# Antibody variants against a Streptomyces cysteine-rich CPCC domain-containing protein

The surface this antibody Fv covers on its target, a cysteine-rich CPCC domain-containing protein from Streptomyces, is mostly loop. It offers acidic and aromatic side chains and a glycine-rich stretch, with a few helical residues completing the site. All structures and outcomes here are computed, so even plausible effects on binding are predictions, not measurements.

Target sequence: MTGPRHHPAPPPPPLPPLEELLPCPCCGHRTLGELWAYEICPVCYWEEDPFQLRHPTSGGGPNHGLSLIEAQANYRRIGAVTEEMRRYVRPPRDDEPVDPGFRPADPGRDPFEQGPAHDPMPGDLTTLYYWRPTYWRRHLAP

Starting design: VH: QITLKESGPTLVKPTQTLTLTCTFSGFSLSDGNVRLSWIRQPPGKALEWLASISGSDLKLYNPSLKSRLTVTKDTSKNQVVLTMTNMDPVDTATYYCARIGSKGFVYWGQGTLVTVSS VL: DIQMTQSPSSLSTSVGDRVTITCRASQDIKPHLAWYQQKPGKAPKLLIYDATNLESGVASRFSGSGSGTDFTFTISSLQPEDVATYFCQQRLDGRFTFGQGTKLEIK

In silico complex, binder last:
């Protein structure tokens, strides 16, 4: 691909270990301090919920009827999950980068679960991030 | 039509393990977004949150009590179970099962008084 | 973790009076505060969520205000059925904490 190197491009940042900041599924920024503690992202105001990440079209959960897909679209348009929450958010800091490979959920492309909402959780909850190579359903068709 | 009911012993001795069951109706833990919590209230004192469990089996514990608490669920029986080890007279309280939603704790059981004495 | 300090601890006043109860959080909890009413021998009842929003079926004489660390609960005109203990509760995250309560009585 390329010839001999003298200053190779820096490698992409590794996925954060569990004790580092975790990505918000709505805005993609690494803002959350604890895995699945129902924290509210300070950048977009999404309240984390593993169920809504597994079922991104669902309005169930702590986000007042708002689905993850709707929240992602709202964030892109207005910088927060809802107009009401714009007054509580802040811009991401330099130490809150977007998680590598993050993009909005796309049920036509991402192999989200299609079965009943009662399907078992995967044993490793760090595998729920659909944009990561460690996604637990990465080998399935959409 | 949503109901929750706590059951278990009303008297335990110091050092014993308490096991309480919350049986509910009008919803299912197969809805992975459902969250149930155990909350206690010593007589005349403030409420204290103990633990939560979701239909997706996500568990959270009060940090000051986490070494003594276990919460589990049985989706087919519509039950959530709290286990609390090494009971002490200061743990005498009414124990509530409650469902939390986006607004807060809207649905509560009637509570069960657990007395810890020798 | 997040400490909720409520005042006053008790209050005795007359039917028709305005009642004000305050709650202070040990850190910024934005609007993520709820107010509950608890009558003796009963579970708490949610009155106000997200600091200012009245729960369905709750009388309009109840209201809440504030954000950040300082919150106020108000009964505009006290009724006899409002005799109860009132609690604030933070829900900034999934580790809930409650205020110590304010016991409200009619003198």

HC and LC mark the binder's heavy and light chains, and residues without either prefix belong to the target. Numbering is sequential along each chain. Each step is compared with the working design, the best variant up to that point.

## 1. LC R95G

LC R95G, in CDR-L3, is predicted to be damaging. The arginine forms a salt bridge with E34, whereas the glycine variant cannot be placed reliably on the target. Losing the charge pair is a likely cause, and glycine may also loosen the loop. The starting design stays.

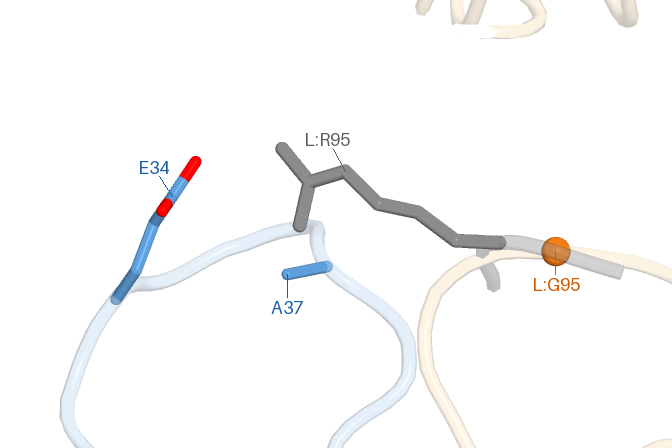
LC R95G beside target E34 and A37, with the old side chain in gray, the new residue in orange and the target's residues in blue. These views use one predicted model apiece and draw its polar contacts as dashes; the discussion ignores those that don't recur across predictions.

## 2. LC K30F

LC K30F, in CDR-L1, scores below the working design and is dropped. The lysine lies against Y45 and Y88, but with phenylalanine no dependable binding arrangement emerges. A flexible chain with a positive tip can suit tyrosine rings, and a rigid aromatic group may fit them less easily.

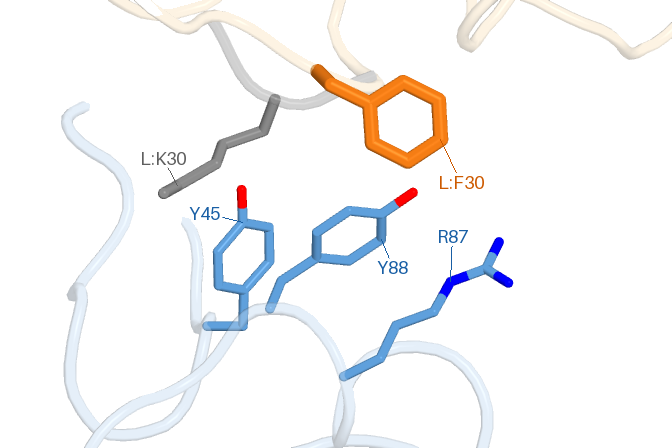
LC K30F, overlaid on the earlier design's pose, with target Y45, R87 and Y88.

## 3. LC R91Y

The CDR-L3 mutation LC R91Y is computed to be unfavorable. The arginine only grazes E47, and the variant's placement is uncertain, so the contacts explain little. A positive charge near that glutamate may matter even without close contact. Arginine is retained.

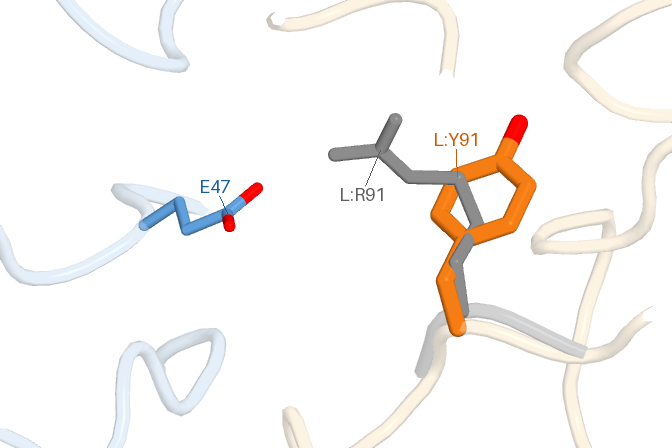
LC R91Y, superimposed on the earlier design's pose, with target E47.

## 4. HC S56L

HC S56L, in CDR-H2, is predicted to be advantageous. Serine rests against M121 alone, while leucine keeps that contact and extends to the helical residues P50 and F51. These side chains form a hydrophobic patch, which the larger nonpolar residue probably covers better. The mutation enters the working design.

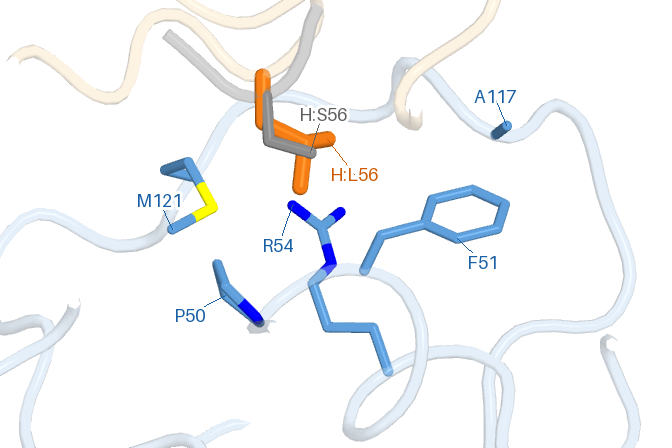
HC S56L with target P50, F51, R54, A117 and M121.

## 5. LC G94S

LC G94S, in CDR-L3, is predicted to be tolerated, scoring about level with the working design. The glycine backbone hydrogen-bonds to the backbone of A37, and serine also bonds to that backbone. Next door, LC D93 loses its contact with E39. There appears to be room for a small side chain but no net benefit, so glycine stays.

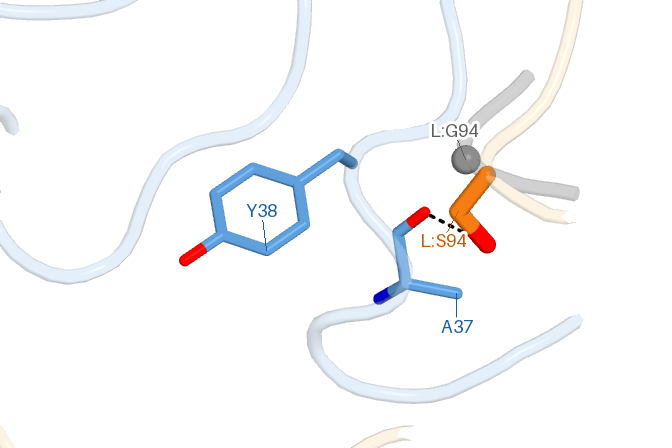
LC G94S with target A37 and Y38.

## 6. HC D31Y + HC R35V

The CDR-H1 pair HC D31Y + HC R35V scores below the working design and is set aside. HC D31 has no consistent target contact, while HC R35 lies against Y38 and forms a salt bridge with E47. The variant has no trustworthy placement. Loss of the arginine is the likelier cause, although the mutations are not tested apart.

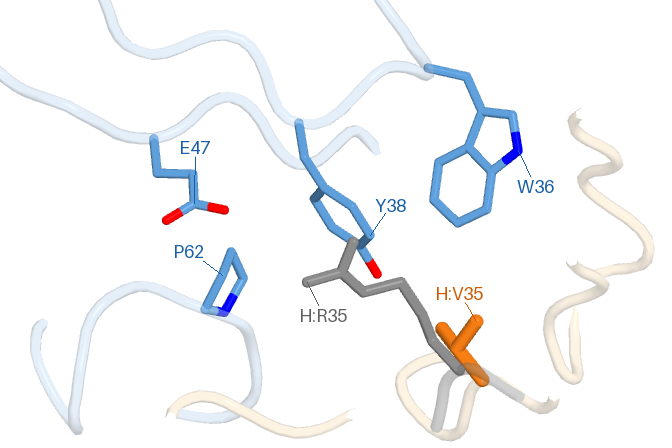
HC R35V with target W36, Y38, E47 and P62.

## 7. LC R91V

LC R91V is predicted to be severely damaging. In the current working design, this CDR-L3 arginine forms a salt bridge with E47, and replacing it leaves the modelled complex uncertain. Tyrosine and valine differ greatly in shape, yet both do worse here, which points to the missing positive charge. The working design is unchanged.

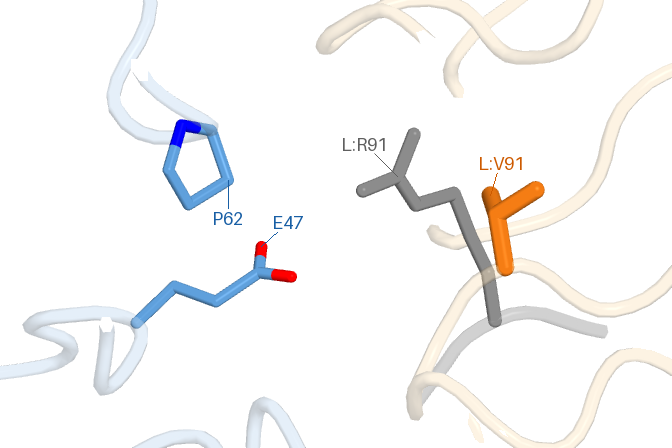
LC R91V with target E47 and P62.

## 8. HC G32W + LC D50T

HC G32W + LC D50T is computed to be strongly unfavorable and is not kept. HC G32, in CDR-H1, brushes F51 and A117, and LC D50, in CDR-L2, makes marginal contact with H64. The variant cannot be positioned with confidence. Tryptophan may crowd the interface, or the aspartate may matter more than its light contact suggests, but this step cannot separate those possibilities.

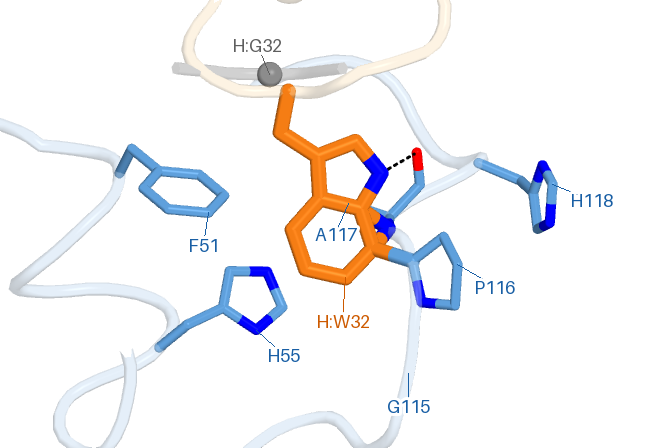
HC G32W with target F51, H55, G115, P116, A117 and H118.

## 9. HC N33R

HC N33R, in CDR-H1, scores far below the working design and is discarded. Asparagine sits against F51 and G60, whereas the arginine variant has no reliable bound arrangement. Its length, its positive charge or both may be a poor match for the edge of the glycine-rich loop.

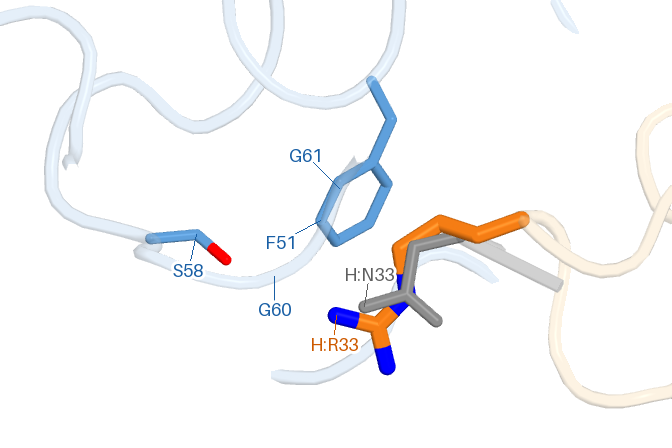
HC N33R with target F51, S58, G60 and G61.

## 10. HC N33E

HC N33E is computed to be favorable. Glutamate preserves the contacts with F51 and G60 and adds a hydrogen bond to the backbone of G61. A carboxylate readily accepts a bond from a backbone NH, which arginine's side chain cannot do, so this could explain both results at the position. The mutation is carried forward alongside HC S56L.

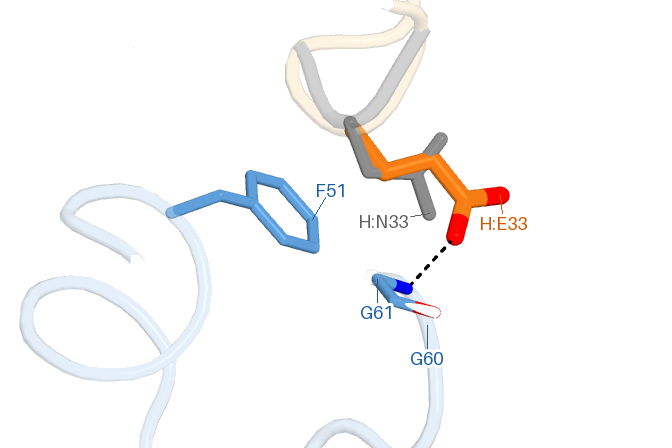
HC N33E with target F51, G60 and G61.

## 11. HC S30Y + HC R35K

HC S30Y + HC R35K, both in CDR-H1, is predicted to be highly damaging. HC S30 hydrogen-bonds through its backbone to H118, while tyrosine merely skims A117 and H118. HC K35 still lies against Y38 and hydrogen-bonds to it, but lacks arginine's salt bridge with E47.

The binder also shifts on the target. LC H32 gains a hydrogen bond to Y45, while HC L58 parts from Y38 and LC D93 from E39. Together with step 6, this suggests that arginine's reach and shape matter beyond its charge, though neither step isolates it. Neither mutation is kept.

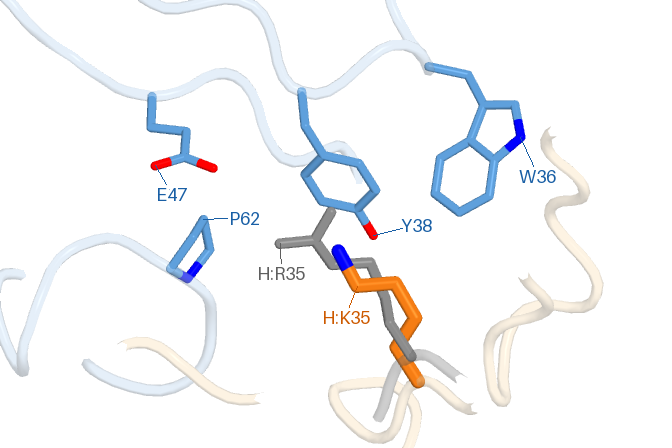
HC R35K with target W36, Y38, E47 and P62.

## 12. HC K103Y + LC H32N

HC K103Y + LC H32N scores above the working design. In CDR-H3, the lysine hardly reaches H64, whereas tyrosine settles against it. In CDR-L1, histidine's packing against I40 and Y45 gives way to a hydrogen bond from asparagine to Y45. HC S102 also gains hydrogen bonds to the backbone of G61 and H64.

An aromatic partner for H64 and a compact polar partner for Y45 may let the binder seat more closely, but the credit cannot be divided. Both mutations join the working design.

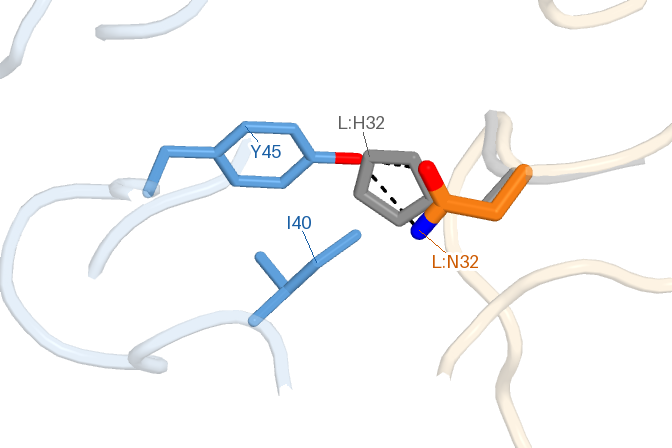
LC H32N with target I40 and Y45.

## 13. HC L56A

HC L56A is computed to be unfavorable. The CDR-H2 leucine now contacts P50, F51, R54 and M121, of which alanine retains only M121. The hydrogen bond from HC E33 to G61 also disappears. Since alanine and serine both fall short of leucine, the patch seems to need nonpolar bulk that can span it. Leucine remains.

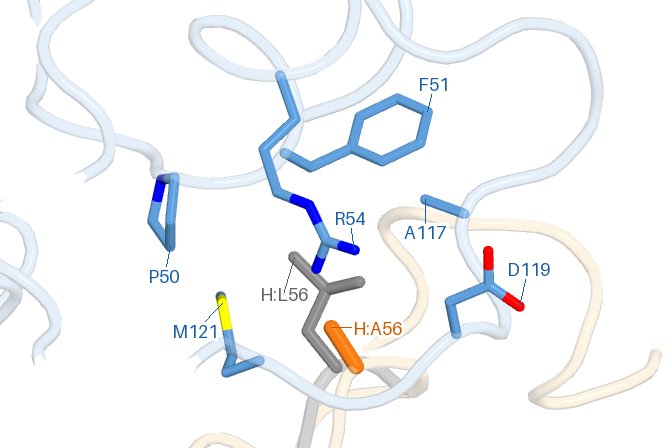
HC L56A with target P50, F51, R54, A117, D119 and M121.

## 14. HC G32F + LC P31I

HC G32F + LC P31I scores below the working design and is not adopted. In CDR-H1, glycine's faint contact with F51 becomes phenylalanine packing against F51, A117 and H118. In CDR-L1, proline meets Y45 and Y88, while isoleucine meets M85 and Y88. LC L92 gains a main-chain hydrogen bond with the backbone of I40, and LC K30 loses Y88.

The contacts alone do not explain the decline. Glycine and proline both have unusual backbone preferences, so replacing either could disturb its loop.

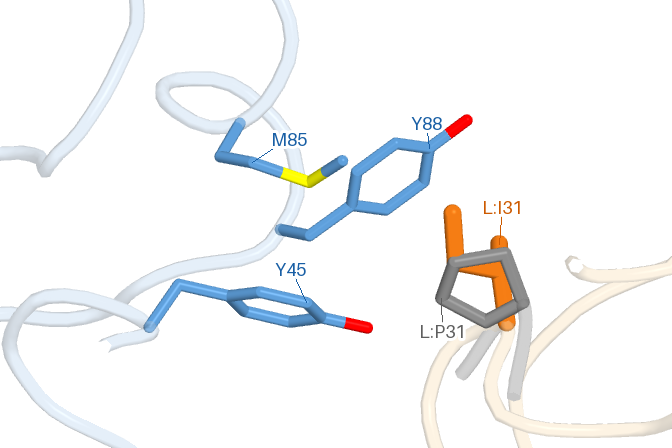
LC P31I with target Y45, M85 and Y88.

## 15. HC S54F

HC S54F, in CDR-H2, is predicted to be damaging. Serine scarcely meets Y38, and phenylalanine packs against it, but HC L60 loses its own contact with that tyrosine. The ring may simply displace a better-fitting partner. Serine is kept.

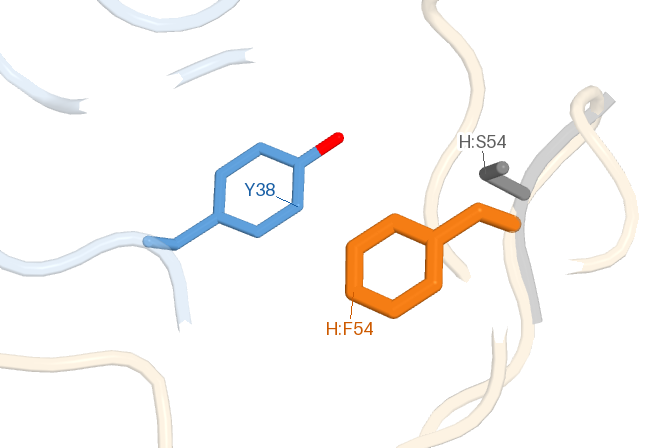
HC S54F with target Y38.

## The final design

The best design overall comes from step 12 and carries HC N33E + HC S56L + HC K103Y + LC H32N. It scores far above the start, and its interface is predicted with confidence.

Final sequence: VH: QITLKESGPTLVKPTQTLTLTCTFSGFSLSDGEVRLSWIRQPPGKALEWLASISGLDLKLYNPSLKSRLTVTKDTSKNQVVLTMTNMDPVDTATYYCARIGSYGFVYWGQGTLVTVSS VL: DIQMTQSPSSLSTSVGDRVTITCRASQDIKPNLAWYQQKPGKAPKLLIYDATNLESGVASRFSGSGSGTDFTFTISSLQPEDVATYFCQQRLDGRFTFGQGTKLEIK

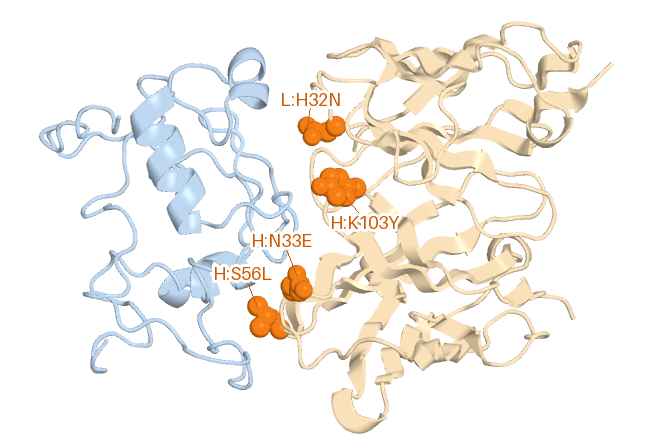
The whole final complex, with the target in pale blue, the binder in pale orange and the side chains that differ from the start as orange spheres.

## What this target wants from a binder

The predictions favor arginines facing the acidic loop residues, with LC R95 at E34 and both LC R91 and HC R35 at E47. Single mutations support the LC arginines, while the case for HC R35 rests on paired changes.

They also favor a leucine-sized hydrophobic side chain at HC 56 to span P50, F51 and M121, with HC L58 and HC L60 covering the area around Y38. The glycine-rich loop is best served by hydrogen-bonding partners for its backbone, here HC E33 and HC S102. Tyrosine at HC 103 against H64 and asparagine at LC 32 against Y45 are favored as a pair. Lysine at LC 30 suits Y45 and Y88, and LC 94 accepts glycine or serine beside A37.

The predictions argue against removing the interface arginines, placing arginine at HC 33, shrinking HC 56, or putting phenylalanine at LC 30 or HC 54. Large aromatics at HC 32 are also suspect, although they appear only in paired mutations. Added bulk looks most useful where it extends coverage of the target without costing a neighboring residue its contact.